# Designing a minibinder against phosphoglycolate phosphatase

The target is phosphoglycolate phosphatase from Myxococcota.

Target sequence: MGAMRPTVLLFDIDGTLITTGGAGRRAMDLAFEQLHGRRDACNSFHMSGMTDRAIVRKALRVIGVEDSEAAIDAGIAAYLAHLTDEVRKVDEQRYIVFPGIREAVIEARKREGFAVGLGTGNIRAGARVKLERVAIHDQFSFGGFGCDHENRVELIRRGAEAGAATLGVPREECRVVIIGDTPMDVAAALGIGAECIGVGTGTYKAEALLEAGAHAAFPDFTHPEALPTLLGGR

Starting binder: NEEAEEIIAALYELFDLYLNGEIGFSEFKERVKELEDEAEELGLDFDDLFLEAYMIYLEYKLGYSGYADDDDYDDYYQ

Every structure and outcome here is a model's prediction, untested at the bench.

## 1. V32N

We begin in the binder's second helix, where Val32 makes no lasting target contact. Asparagine here is predicted to be neutral. Its amide hydrogen-bonds to the target's Gly191 backbone, but binder Tyr54 loses a hydrogen bond, perhaps offsetting the gain. We keep the starting design.

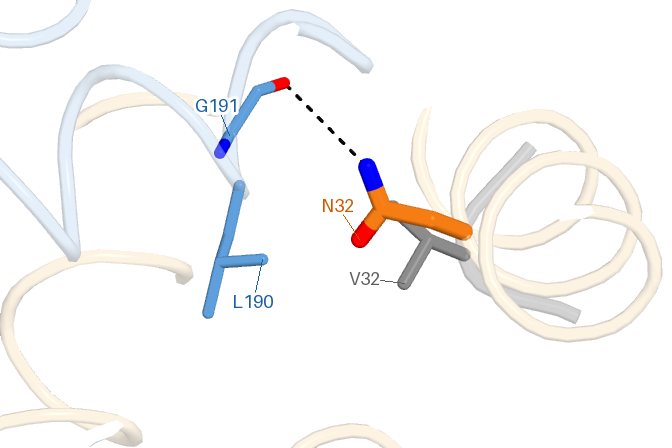
V32N near the target's Leu190 and Gly191, with the old side chain gray, the new one orange and target residues blue. The close-ups each come from a single predicted structure, whose polar contacts are dashed; the text counts only contacts that most of the models share.

## 2. M55A

Met55, in the binder's third helix, grazes the target's Met184. Trimming it to alanine is predicted to be harmless. The contact disappears, so it probably contributed little.

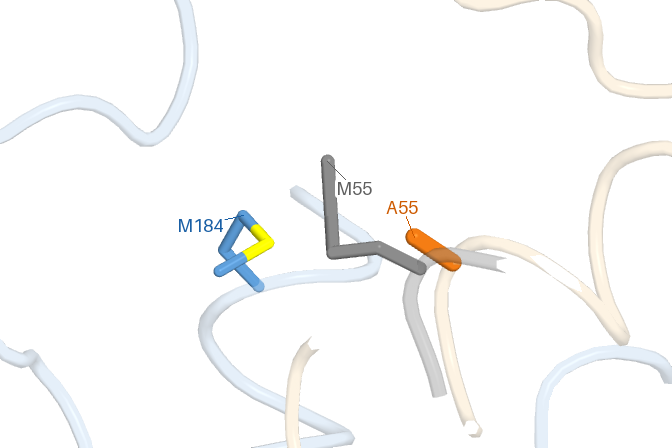
M55A beside the target's Met184.

## 3. Y67Q

In the binder's tail loop, Tyr67 rests against the target's His46 and makes a backbone hydrogen bond to Tyr204. The prediction for glutamine is neutral. Its backbone bonds to His46 instead, suggesting that this loop has alternative footholds.

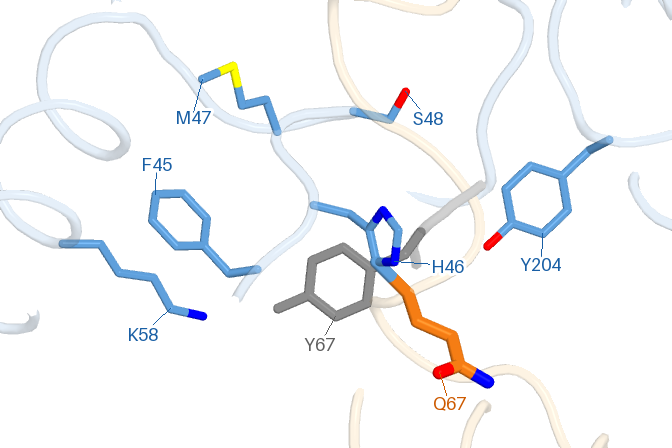
Y67Q with the target's His46, Met47 and Tyr204.

## 4. F50L

Back in the third helix, binder Phe50 lies against the target's Leu190 and Gly191. Leucine is predicted to be harmful. It keeps only Gly191, although binder Phe15 now meets Leu190. A broad ring probably covers this patch better than a smaller, branched side chain.

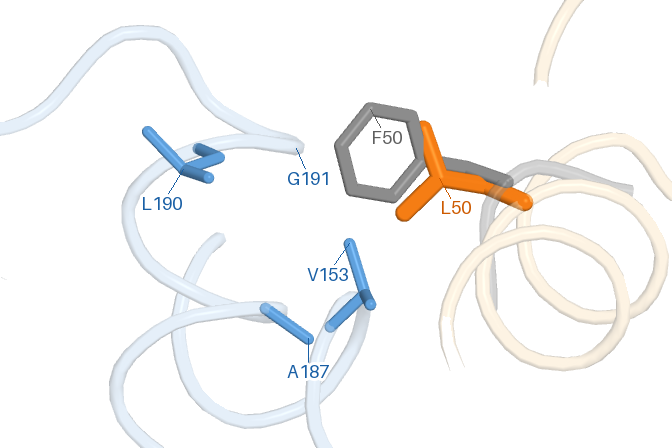
F50L among the target's Val153, Ala187, Leu190 and Gly191.

## 5. Y67Q and D75Y

Glutamine again replaces binder Tyr67, with its contacts to the target's His46 and Tyr204, while tyrosine replaces Asp75, which brushes the target's Arg25. Together they are predicted to make no real difference. The binder shifts, Gln67 only skims His46, and Tyr75 bonds backbone to backbone with the target's Gly22. The tail seems to trade one hold for another.

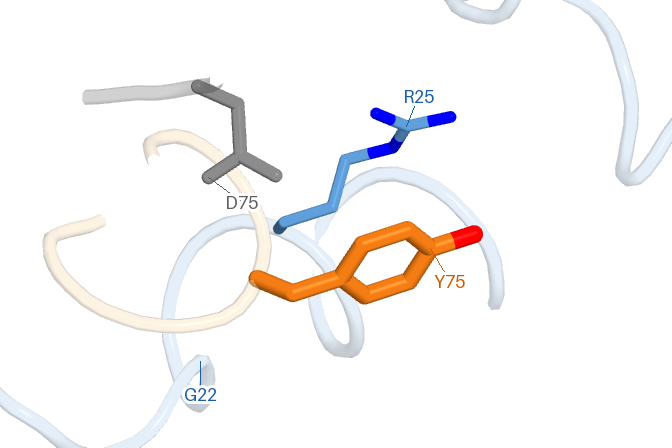
D75Y near the target's Gly22 and Arg25, with the old binder overlaid on the new pose.

## 6. A68S and Y76K

Also in the binder's tail, Ala68 sits against the target's Thr203, and Tyr76 grazes Ser48 and Gly49. The pair of substitutions is predicted to be harmless. Ser68 brushes the target's His46 and Lys76 finds no regular partner, so the original contacts look dispensable.

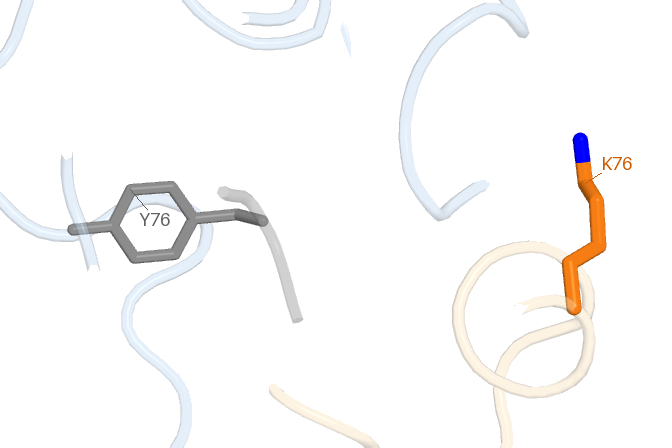
Y76K with the old binder overlaid on the new pose and no target residue near enough to draw.

## 7. L19M and Y73K

Leu19, in the binder's first helix, meets the target's Ala212; Tyr73, in the tail, has no stable partner. This variant is also predicted to be neutral. Lys73 stays free, while the longer Met19 reaches both Ala212 and Gly213, apparently to little advantage.

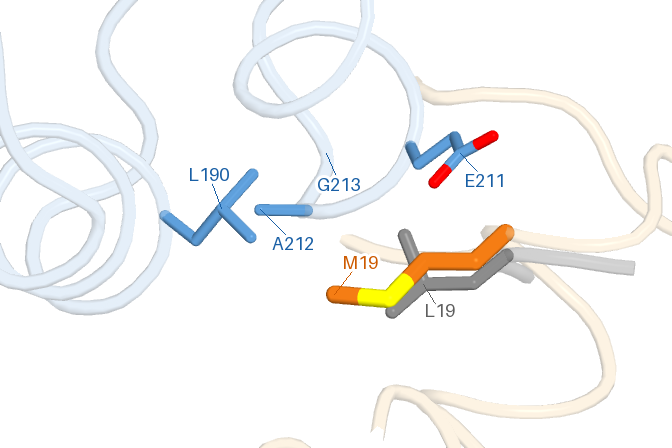
L19M near the target's Leu190, Ala212 and Gly213.

## 8. F28P and G66D

Binder Phe28, in the second helix, leans on the target's Leu190, and loop residue Gly66 makes a backbone hydrogen bond to the target's Tyr204. The combination is predicted to be very harmful. Both contacts vanish, and Asp66 merely grazes the target's His46. Proline may disrupt the helix, or the loop may need glycine's flexibility; we cannot separate the two.

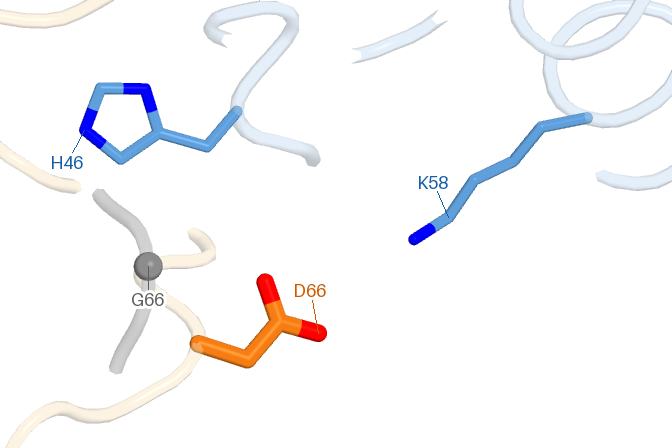
G66D near the target's His46 and Lys58, with the old binder overlaid on the new pose.

## 9. D69L

Asp69, in the binder's tail, has no consistent target contact. Leucine is predicted to be harmless and finds no partner either. The pose shifts and binder Tyr67 loses its backbone bond to the target's Tyr204, which suggests that bond is optional.

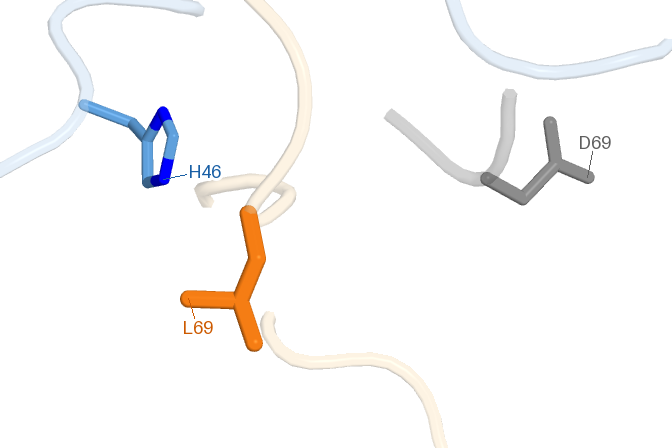
D69L near the target's His46, with the old binder overlaid on the new pose.

## 10. M55V

We return to binder Met55 and its light touch on the target's Met184. Valine, like alanine, is predicted to be neutral. It retains the glancing contact, and side-chain size seems to matter little here.

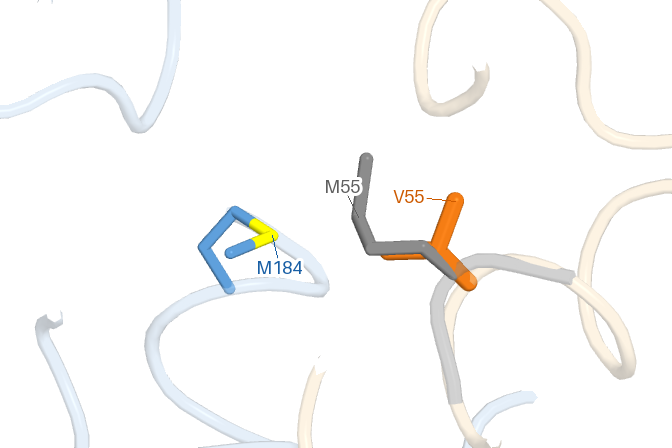
M55V beside the target's Met184.

## 11. L51F and L62I

Both positions lie in the binder's third helix. Leu51 nestles against the target's Asn151, Val153 and Met184, while Leu62 skims Glu211 and Ala212. The predicted effect is severely harmful.

Phe51 now contacts Met184 and Ala187, and Ile62 grazes only Glu211. Binder Asp47 loses its backbone bond to Asn151, and binder Tyr64 lets go of the target's Ala208 and Glu211. The ring may be too bulky, or isoleucine's branching may disturb the helix end; either substitution could be responsible.

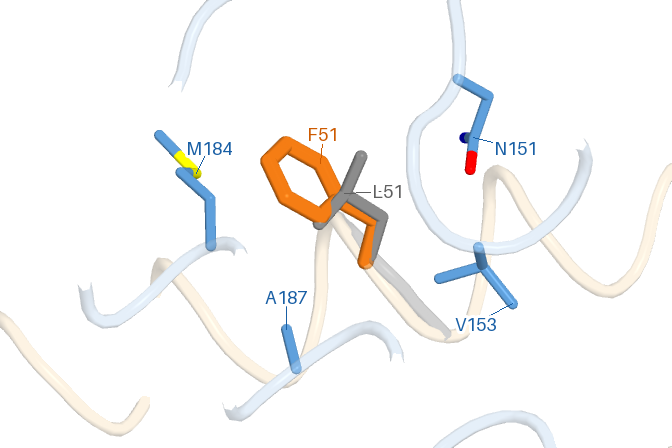
L51F among the target's Asn151, Val153, Met184 and Ala187.

## 12. Y77K

Near the binder's C-terminus, Tyr77 lies against the target's Arg25 and Met47. Lysine is predicted to be harmless. It makes no lasting contact, but the pose shifts and binder Tyr73 takes over Met47, which may compensate.

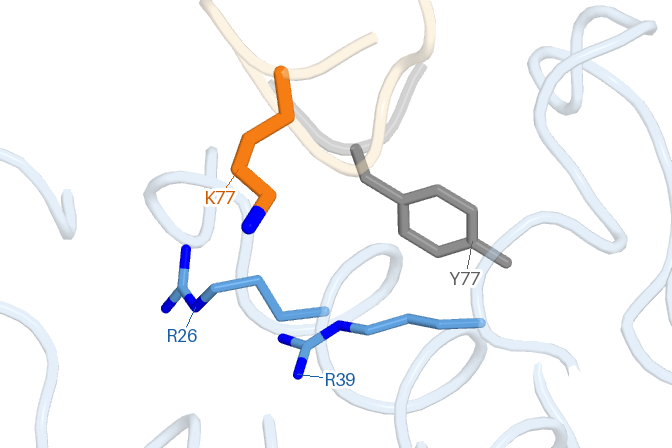
Y77K near the target's Arg26 and Arg39, with the old binder overlaid on the new pose.

## 13. Q78E

The binder's terminal Gln78 just brushes the target's Thr19. For glutamate, the prediction is neutral. The contact fades, and a loose chain end probably accommodates the added charge easily.

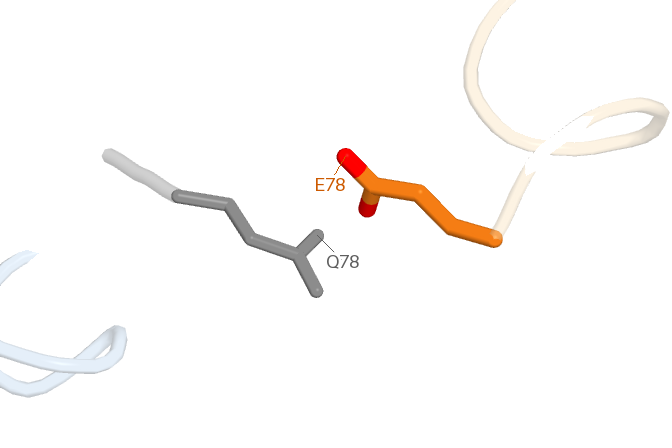
Q78E with the old binder overlaid on the new pose and no target residue within drawing range.

## 14. L62G

Now binder Leu62, lightly touching the target's Glu211 and Ala212, changes alone. Glycine is predicted to be harmful. It has no contact of its own, the pose moves, and binder Tyr64 and Tyr67 lose hydrogen bonds to the target. Since flexible glycine tends to loosen helices, leucine may serve mainly to steady the helix end and the following loop.

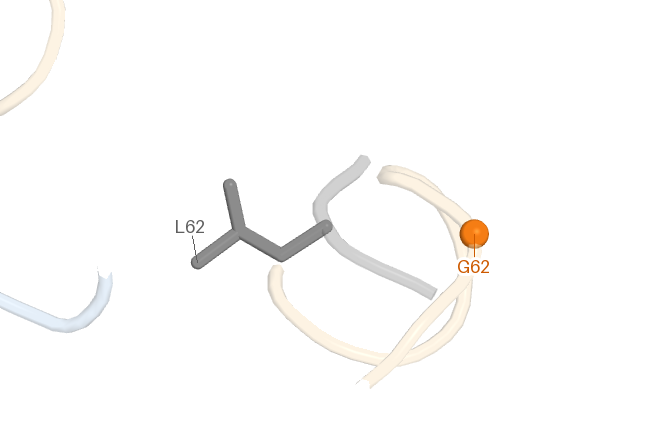
L62G with the old binder overlaid on the new pose and no target residue close enough to show.

## 15. Y64H and Y76M

Binder loop residue Tyr64 lies against the target's Tyr204 and Ala208 and hydrogen-bonds to Glu211; Tyr76 skims the target's Ser48 and Gly49. Replacing both is predicted to be neutral. His64 only grazes Tyr204 and Met76 has no regular partner, so neither tyrosine appears essential. The starting design remains the best design so far.

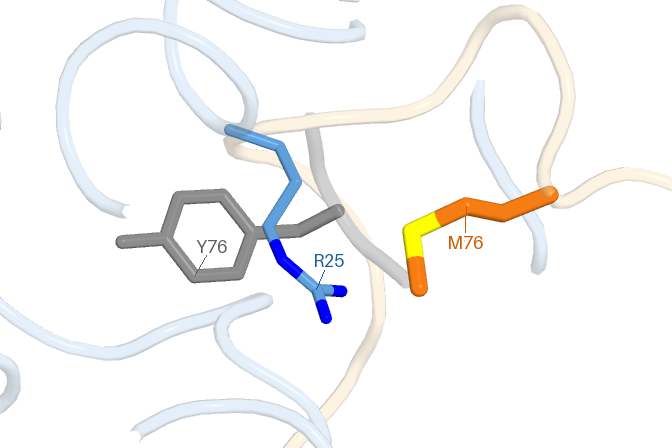
Y76M near the target's Arg25, with the old binder overlaid on the new pose.

## 16. Y73F

Phenylalanine removes the hydroxyl from binder Tyr73, which has no stable target contact. This is predicted to be harmless. The ring settles against the target's Thr203 while binder Tyr67 loses its backbone bond to Tyr204, possibly an even trade.

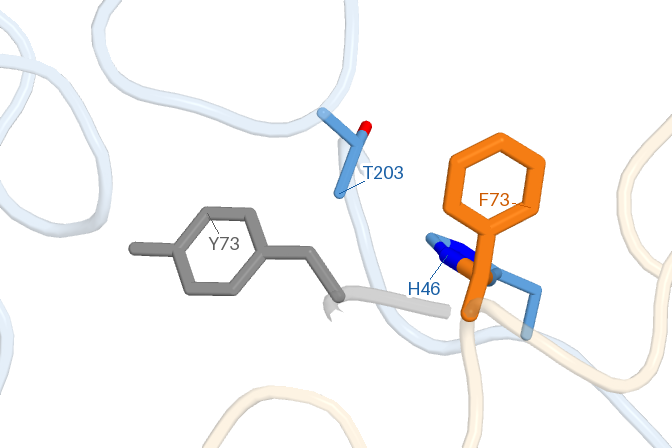
Y73F near the target's His46 and Thr203.

## 17. Y64M

This variant changes only binder Tyr64, which contacts the target's Tyr204, Ala208 and Glu211. Methionine is predicted to be helpful, and we carry it forward. The pose shifts, and Met64 keeps just the Ala208 contact. Contacts alone don't explain the gain, though a flexible, nonpolar chain may settle here more easily than a tyrosine or histidine ring.

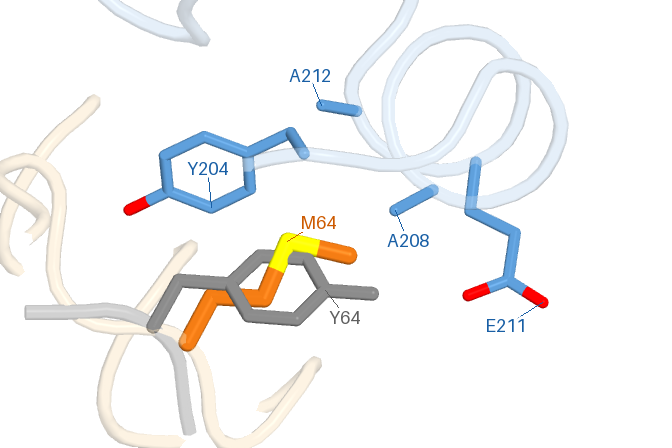
Y64M among the target's Tyr204, Ala208, Glu211 and Ala212.

## 18. F15L and F25W

We now build on Y64M. Phe15, in the binder's first helix, grazes the target's Leu190, and Phe25, in the second, covers Gly193, Ala194 and His215. Against the best design so far, the pair is predicted to be helpful, and both are kept.

Leu15 still skims Leu190, while Trp25 adds it to the three earlier contacts. As the pose shifts, binder Phe50 gains the target's Ala187, binder Tyr54 gains Leu190, and binder Ala68 makes a backbone bond to Tyr204. The larger ring may improve nonpolar packing, but neither substitution is tried alone.

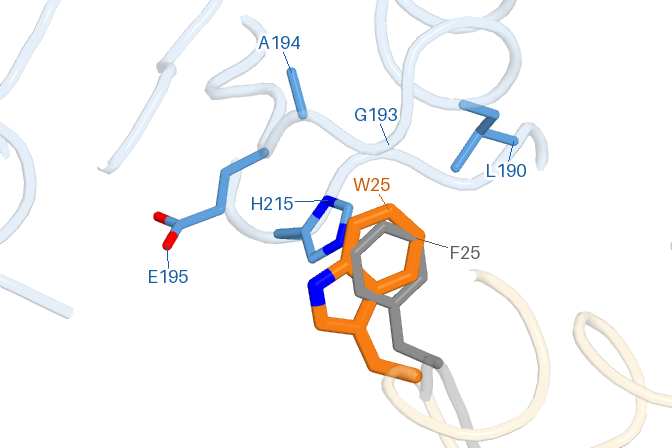
F25W against the target's Leu190, Gly193, Ala194 and His215.

## What the target wants

The best design overall carries F15L, F25W and Y64M, and its interface is predicted with confidence.

Final binder: NEEAEEIIAALYELLDLYLNGEIGWSEFKERVKELEDEAEELGLDFDDLFLEAYMIYLEYKLGMSGYADDDDYDDYYQ

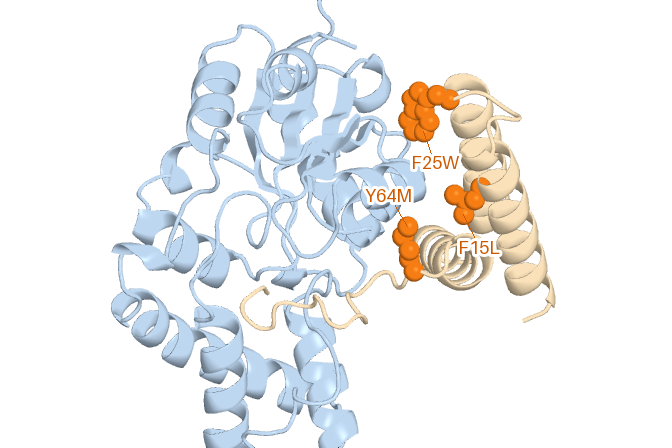
The final complex, with the target pale blue, the binder pale orange and the changed side chains as orange spheres.

The predictions favor broad nonpolar coverage of the target from Pro183 to Ala194. Binder Trp25, Phe28, Phe50 and Tyr54 surround the target's Leu190, while binder Leu51, Met55 and Leu58 cover Pro183 and Met184. At the polar edge, binder Glu36 and Asp47 form salt bridges with the target's Arg157, and binder Asp47 and Asp48 hydrogen-bond to Asn151, although these positions are never varied.

On the binder, the favored choices are an aromatic ring at 50, leucine at 62, methionine at 64, and Trp25 together with Leu15. Position 55 and the tail positions tried from 67 onward are tolerant, and new contacts there bring no predicted gain. The predictions argue against shrinking Phe50 to leucine or Leu62 to glycine, and most strongly against the pairs F28P with G66D and L51F with L62I.